The target is a YqgF/RNase H-like domain-containing protein from land plants, possibly a single domain of it: MELVSLKQLFQRLSSGGRLLGLDVGSRNIGLAVSDPKCRIASPHSVMYRSNTTTLKNISRLESLVQEMNITGLVIGYPLELTGFQGKQGAQVKLFAKELQMSGRFPNLAYVYWDERLTSVAVTNVIGSMDITGRRRKNIVDKMSALCILQVLGGFFKSLLAQ

The starting design is a 68-residue minibinder: FRRLVRRSRRFLRNAPRMSILDHLDMYDALNAENERLAHMRPTRRTRRRHREVFRLMVQVMEALARLN

Predicted starting complex, target first:
């Protein structure tokens, strides 16, 4: 598994394949998958994260990468509003290290995505919807991986012409 | 830092003429600085630089979105 730049990820997608988005929390990992042209993302599933589920989660991700032809992994990376990494950021990096050390993803590229960029895009979308209160927060939390992929898909529009 | 900001501002002035790959290059350069600043001791100067880099990253992504 190889950490790449956003440009490098874009170049790998020109050879085909889907993106898998991850919202890595301390106890839950949200998954979303793009279509082969990275135009549309769909929520996929949630994995529970604990010391006892690590190998199970790695095996599940390995199967998903193969079954859906995943070329790239987009991992949400939470930064504080001031831009500094906190404890949650360290846990995200730990999970990515666990995947890398497994050796089960030799051809998979991955990037970190600054979740502050996702919040800007989500606010614009949700601002056009009449959703308020606790439901709004729950929707944002559950769709973080989806929103990451939708923002990237919008930026990768040139792939649609192929 | 100052070279990165000058490069970013020059890029944004010319963004409609620049390729998708040029936008991604600019994003990647800004994001590398974003990551570097995220691991530095928080000071008044560091916080100001974080805000500037983040603002430039948003502008680059908005410029990329406008290419289509």
């Amino acid at each position: 598994m190889e950490l790449v730049s956003l440009k490098q990820l874009f170049q790998r997608l020109s050879s085909g394949g889907r993106l898998l988005g991850l919202d890595v929390g301390s106890r839950n990992i949200g998954l979303a998958v793009s279509d082969p042209k990275c135009r549309i993302a769909s929520p996929h599933s949630v994995m529970y994260r604990s010391n006892t589920t690590t190998l199970k989660n790695i095996s599940r991700l390995e199967s998903l990468v193969q079954e859906m032809n995943i070329t790239g992994l987009v991992i949400g990376y939470p930064l504080e509003l001031t831009g500094f990494q906190g404890k949650q950021g360290a846990q995200v990096k730990l999970f990515a290290k666990e995947l890398q050390m497994s050796g089960r993803f030799p051809n998979l590229a991955y990037v970190y995505w600054d979740e502050r960029l996702t919040s800007v895009a989500v606010t614009n979308v949700i601002g056009s919807m009449d959703i308020t209160g606790r439901r709004r927060k729950n929707i944002v939390d559950k769709m973080s991986a989806l929103c990451i992929l939708q923002v990237l898909g919008g930026f990768f529009k040139s792939l649609l012409a192929q | 830092f100052r070279r990165l900001v000058r490069r970013s501002r020059r890029f944004l002035r010319n963004a409609p003429r620049m390729s998708i790959l040029d936008h991604l290059d600019m994003y990647d350069a800004l994001n590398a600085e974003n990551e570097r600043l995220a691991h530095m001791r928080p000071t008044r100067r560091t916080r100001r630089r974080h805000r500037e880099v983040f603002r430039l990253m948003v502008q680059v992504m908005e410029a990329l979105a406008r290419l289509n």

The binding effects, structures and contacts described here are all predicted by computation, and none is measured in a laboratory.

The binder meets the target with its second and third helices. Helix 2 lays I20, L21 and L24 against a target helix bearing L6, K7 and F10, with the binder's D25 and D28 making polar contacts alongside. The far end of helix 2, the following loop and the start of helix 3 surround the target loop G83 to Q85. Helix 3 then runs across the target's R116 and L117 to F155. Each step alters the best design so far, called the incumbent, and is judged against it.

Step 1, I20V+H50L, gives a better predicted binder. In helix 2, the smaller valine leaves the target's F10 and rests against its L159. In helix 3, leucine still packs against target G83 and F84 but cannot make histidine's hydrogen bond to the G83 backbone. Elsewhere, binder H39 adds packing with target Q85, and binder N68 gains a hydrogen bond to the backbone of target G154. Either change could be responsible, and both pass into the new incumbent.

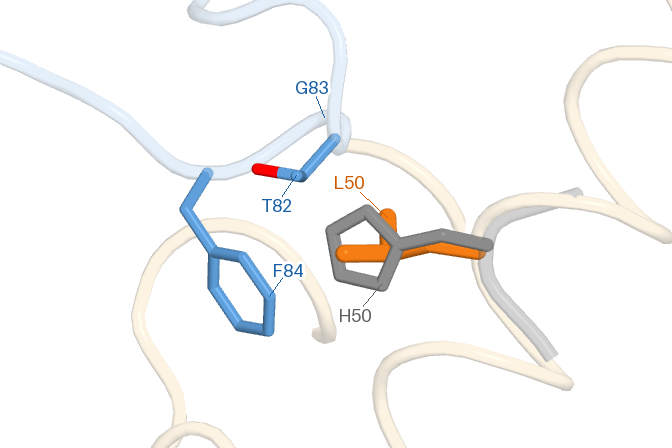
H50L beside target T82, G83 and F84, with the old side chain in gray, the new one in orange and the target's residues in blue. These views use one predicted model apiece and draw its polar contacts as dashes; the text follows the consensus of the predictions, so the two can differ.

Step 2 is D28M, and the result is a far poorer predicted binder. In the incumbent, this helix 2 aspartate hydrogen-bonds to target S5 and to the backbone of L6 and K7. A carboxylate suits the exposed backbone NH groups at the start of a helix, and methionine offers no comparable acceptor. Losing that cap probably explains why the variant cannot be placed reliably on the target.

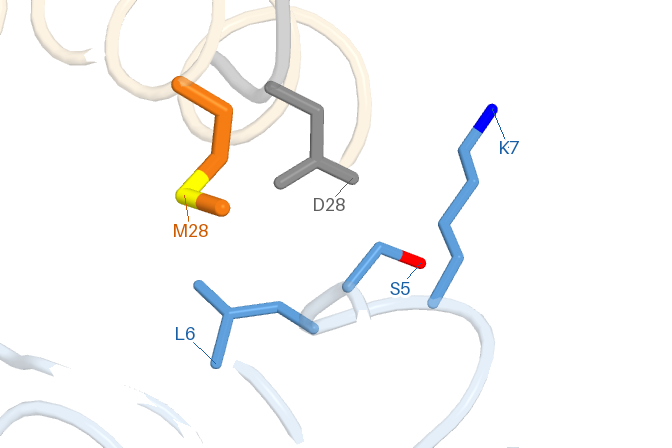
D28M with target S5, L6 and K7.

With P42F+L64F, step 3 produces a much poorer predicted binder. The binder's loop residue P42 normally lies against target F84, and L64 in helix 3 against target F155. Aromatic rings can pair well, but they need room, and replacing proline also frees the loop backbone. No dependable complex emerges to show which change does the damage.

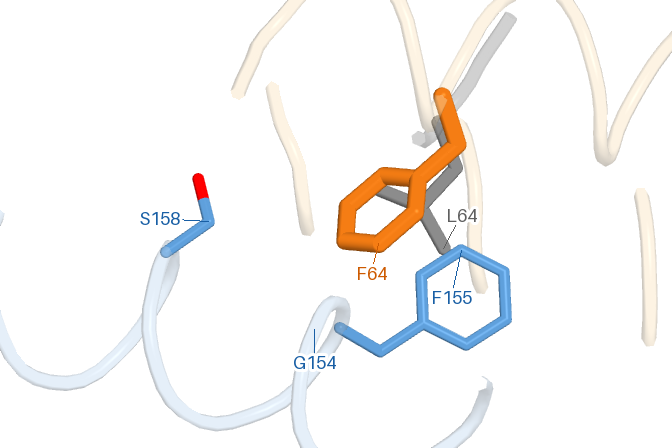
L64F near target G154, F155 and S158.

In step 4, L24S+V58Q makes the design a far poorer predicted binder. L24 in helix 2 had nestled among the target's L6, K7 and F10, while V58 in helix 3 touched its V120. Both become polar, and the binding mode turns uncertain. Lost hydrophobic packing is the likely cause, though the two contributions cannot be separated.

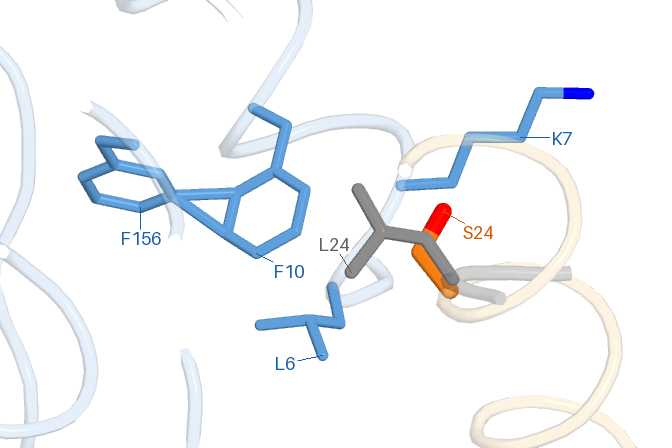
L24S with target L6, K7, F10 and F156.

Step 5 combines D28Q+L64F and yields a much poorer predicted binder. Glutamine can form hydrogen bonds, but it is longer than aspartate and uncharged, so it may fit badly against target S5, L6 and K7. The variant has no reliable placement, and because the phenylalanine facing target F155 also appears in step 3, the loss cannot be assigned to D28Q alone.

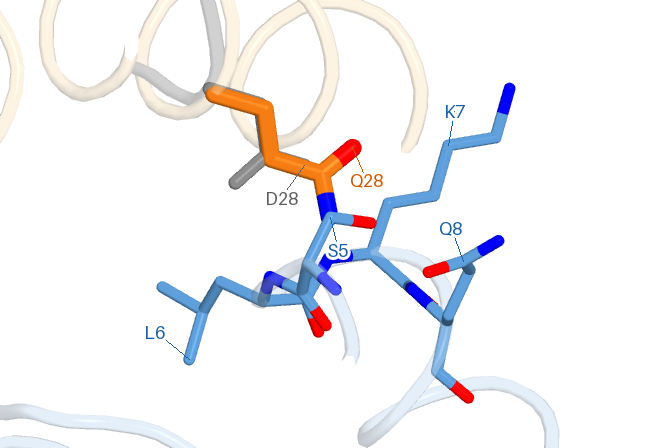
D28Q with target S5, L6, K7 and Q8, the variant superimposed on the earlier design's pose.

The variant in step 6, E35D+F54I, is a far poorer predicted binder. The incumbent's E35, in helix 2, forms a salt bridge with target K93, and its F54, in helix 3, covers target R116, L117 and V120. Aspartate keeps the charge with less reach, while isoleucine stays hydrophobic without the broad ring. Either shortfall could matter, but the modelled complex is too uncertain to tell.

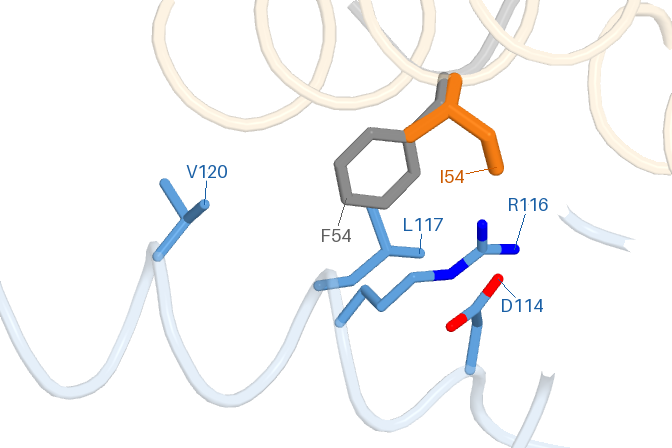
F54I among target D114, R116, L117 and V120.

Step 7 makes the single change L50N, which gives a better predicted binder. Asparagine touches target G83 and F84 just as leucine does, so the contacts do not explain the gain. One possibility is that an amide is more comfortable than a hydrocarbon beside the exposed backbone of this loop. The incumbent now carries V20 and N50.

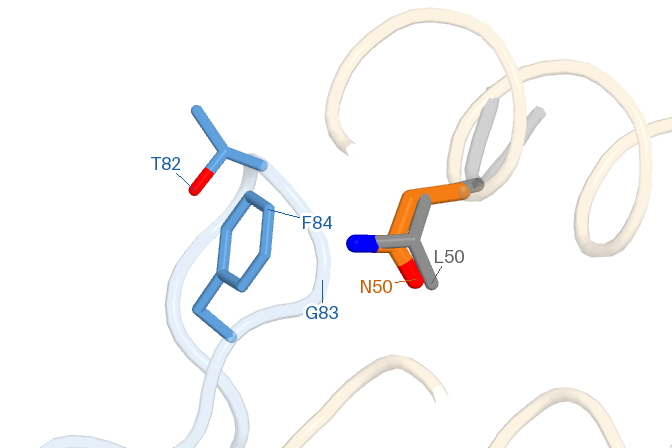
L50N beside target T82, G83 and F84.

A much poorer predicted binder comes from P42G+F54L in step 8. Glycine gives up proline's packing on target F84 and makes no lasting contact. Leucine retains target R116 and L117 but misses V120. The binder's T46 and R47 also lose F84, and its N50 loses target G83. New contacts, R47 with target T82 and a hydrogen bond from N50 to target R116, do not compensate. The pattern suggests a loosened grip around F84, to which either change may contribute.

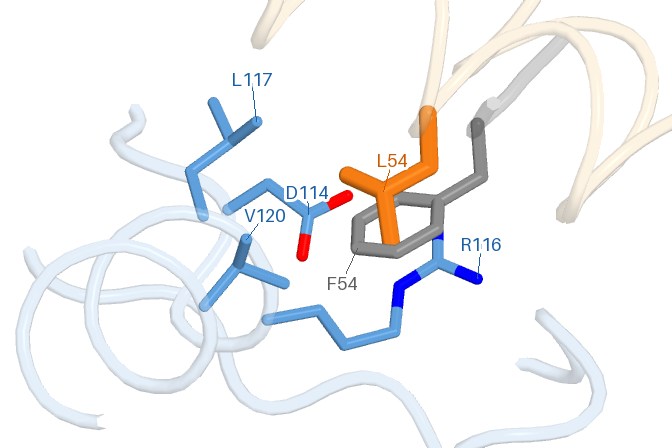
F54L among target D114, R116, L117 and V120.

After R41K in step 9, the design is about as good a predicted binder as before. Arginine and lysine at this loop position are both positive, and each only grazes target F84, so the interface has little to gain or lose. The incumbent keeps R41.

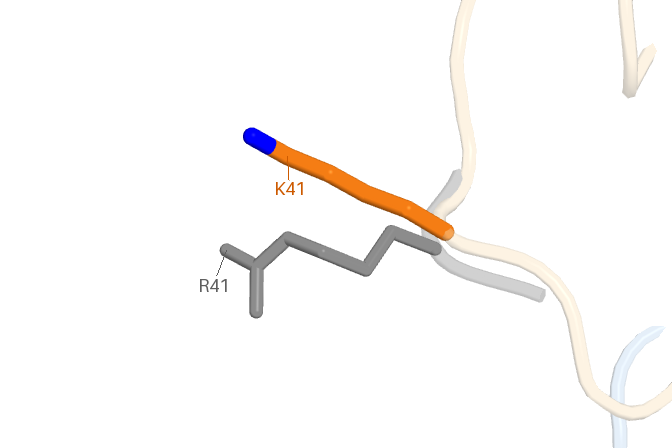
R41K, with no target residue near enough to be drawn.

Step 10, N50T, gives a poorer predicted binder. Threonine keeps the contact with target F84 and adds a hydrogen bond to the backbone of T82, but no longer packs against G83. Its branched shape may fit this loop less well than asparagine does. An added hydrogen bond does not by itself improve a design, and N50 stays.

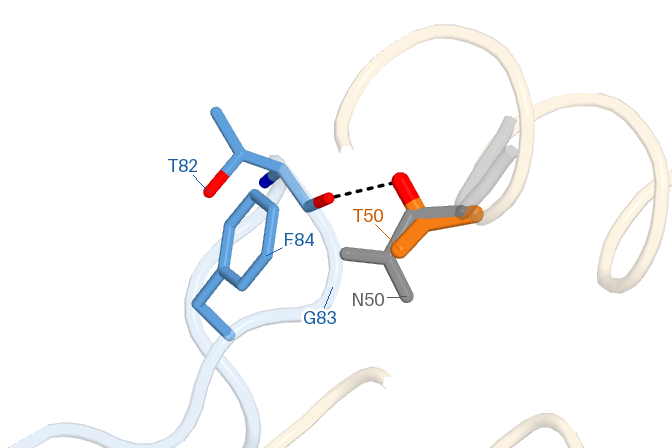
N50T beside target T82, G83 and F84.

Step 11 combines L21W+N34Q and yields a far better predicted binder. Both changes lie in helix 2. Tryptophan keeps leucine's contacts with target K7 and F10, and its large ring also reaches Q11 and L159. Glutamine loses asparagine's hydrogen bond to target D114 but keeps the one to R116, and with its extra length it packs against L79 and hydrogen-bonds to the G83 backbone.

Other contacts appear too: binder V20 with target S158, binder Y27 with target W113, and binder A38 with target F84. The pair seems to improve the fit at both ends of the interface, although neither change is tested alone. Both join the incumbent.

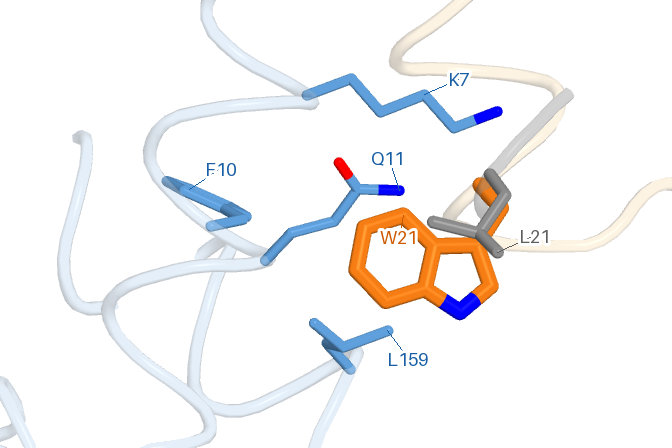
L21W with target K7, F10, Q11 and L159.

V20L, in step 12, leaves an essentially equivalent predicted binder. Valine touches target S158, L159 and Q162, while leucine keeps S158 and L159 only. This position appears to accept either aliphatic side chain, with no reward for the extra carbon, and V20 is retained.

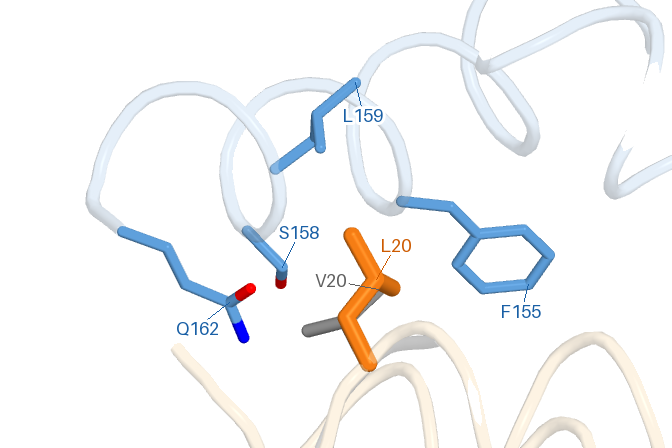
V20L near target F155, S158, L159 and Q162.

In step 13, Y27E+N68L makes a much poorer predicted binder. Y27 in helix 2 had spanned the target's L6, W113 and L117, a hydrophobic patch where burying a carboxylate should be costly. N68, at the binder's C-terminus, had packed against target S158 and made a hydrogen bond to it that a leucine side chain cannot supply. Both losses are plausible causes, and the variant finds no convincing position on the target.

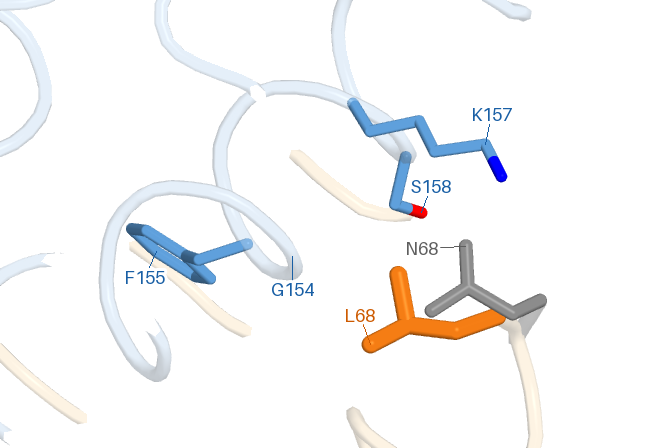
N68L near target G154, F155, K157 and S158.

Step 14 introduces E35Y+L64Y, and the design becomes a far poorer predicted binder. Y35 trades the salt bridge to target K93 for packing on target Y77 and Y112. Y64 keeps target F155, adds G154, and hydrogen-bonds to both backbones and to S158. Binder H39 gains hydrogen bonds to target Y77 and K93 while losing its packing on Q85, and binder N50 shifts from target T82 to F84. The new contacts look attractive, but the lost charge pair or the cost of fitting the bulky rings may outweigh them.

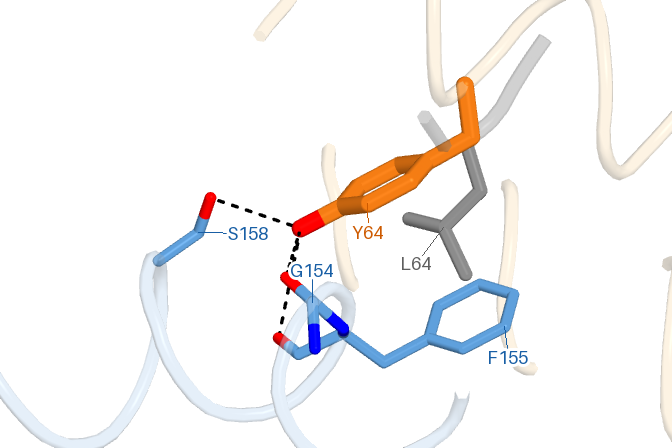
L64Y near target G154, F155 and S158.

The pair E35Q+H39E in step 15 gives a poorer predicted binder. The salt bridge to target K93 moves one turn along helix 2 to E39, while the neutral Q35 rests on target Y77. Histidine's hydrogen bond and packing with target Q85 disappear, as does the contact of binder Y27 with target W113, though binder N50 gains target F84. Relocating the charge apparently does not repay those losses.

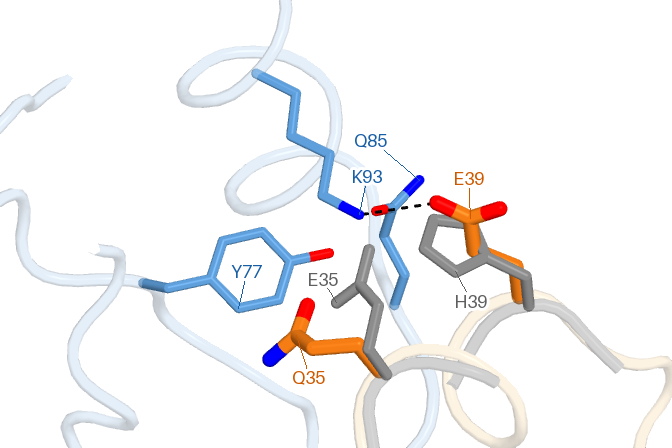
E35Q+H39E with target Y77, Q85 and K93.

With R47V+N50D, both in helix 3, step 16's neighbouring region is not yet involved; step 16 itself is F54L+M61E, a much poorer predicted binder. In the incumbent, F54 lies on target R116 and L117, and M61 reaches target W113, L117 and F155. The changes shrink one side chain and put a charge against a nonpolar surface, and no trustworthy complex results. F54L also appears in step 8, which casts suspicion on it without isolating its effect.

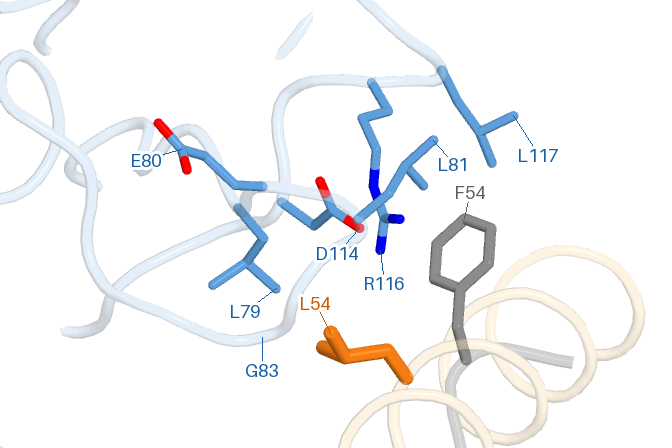
F54L among target L79, G83, D114, R116 and L117.

Step 17, R47V+N50D, produces a poorer predicted binder. Valine touches target T82 in place of F84. Aspartate keeps target G83, loses T82 and forms a salt bridge with R116. The binder's A38 and T46 also come away from target F84, so reduced packing around that ring may cost more than the salt bridge returns.

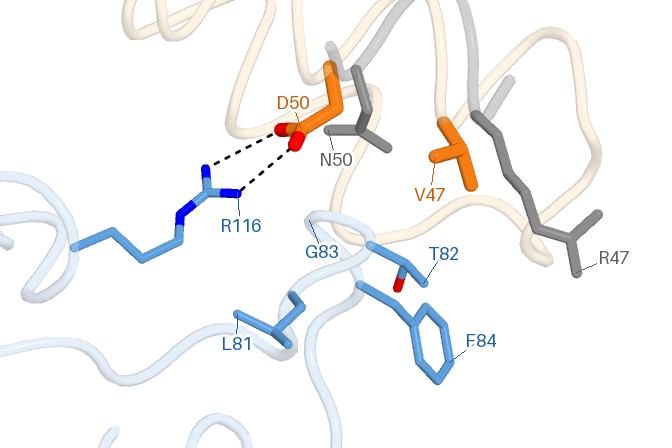
R47V+N50D with target L81, T82, G83, F84 and R116.

A far poorer predicted binder follows from S19P+L64D in step 18. The loop serine had only brushed target Q162, and proline makes no consistent contact. D64 still lies against target F155, while binder L24 gains target L159 and binder N50 gains target F84. These contacts do not account for so large a drop. A carboxylate against a phenyl ring may be unfavorable, or proline may strain the entry to helix 2.

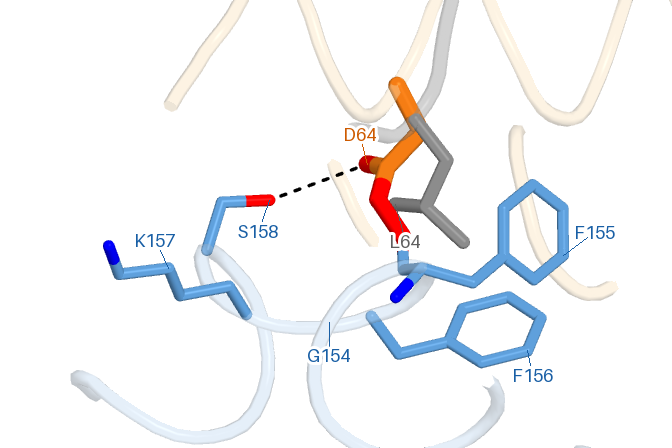
L64D beside target residues G154 to S158.

In step 19, N68Y gives a poorer predicted binder. Tyrosine packs against target G154 and S158 but lacks asparagine's hydrogen bond to S158. The small amide seems to suit this edge of the site better than a large ring, so N68 remains.

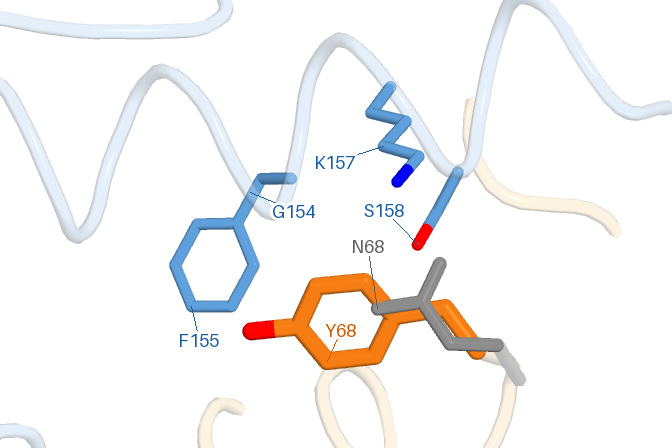
N68Y near target G154, F155, K157 and S158.

The best design overall is the incumbent from step 11, which carries I20V+L21W+N34Q+H50N and is a far better predicted binder than the start, with a confidently modelled interface. Its sequence is: FRRLVRRSRRFLRNAPRMSVWDHLDMYDALNAEQERLAHMRPTRRTRRRNREVFRLMVQVMEALARLN

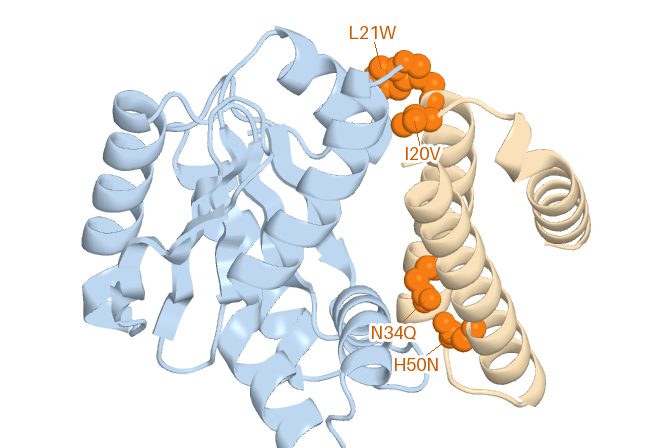
The whole final complex, with the target in pale blue, the binder in pale orange and the side chains that differ from the start as orange spheres.

For this target, the predictions favor a hydrophobic face held in place by well-positioned polar groups. On binder helix 2, that means W21 and L24 against the target's K7 and F10, Y27 over its L6, W113 and L117, and valine or leucine at position 20. On helix 3, it means an aromatic F54 and nonpolar M57, M61 and L64 along the target surface from R116 to F155. Most of these preferences come from paired changes, and M57 is never varied, so the pattern is firmer than any single assignment.

Among the binder's polar residues, D28 has the clearest support, as a short carboxylate capping the target helix at S5 to K7. The predictions also favor Q34 reaching target G83 and R116, E35 paired with target K93, H39 on target Q85, and asparagines at positions 50 and 68. The binder's A38, P42, T46 and R47 are best kept gathered around target F84. The changes to avoid are those that remove the aspartate cap, put charge on the hydrophobic face, add a bulky ring at position 64 or loosen the packing around F84, even when they bring a new hydrogen bond or salt bridge.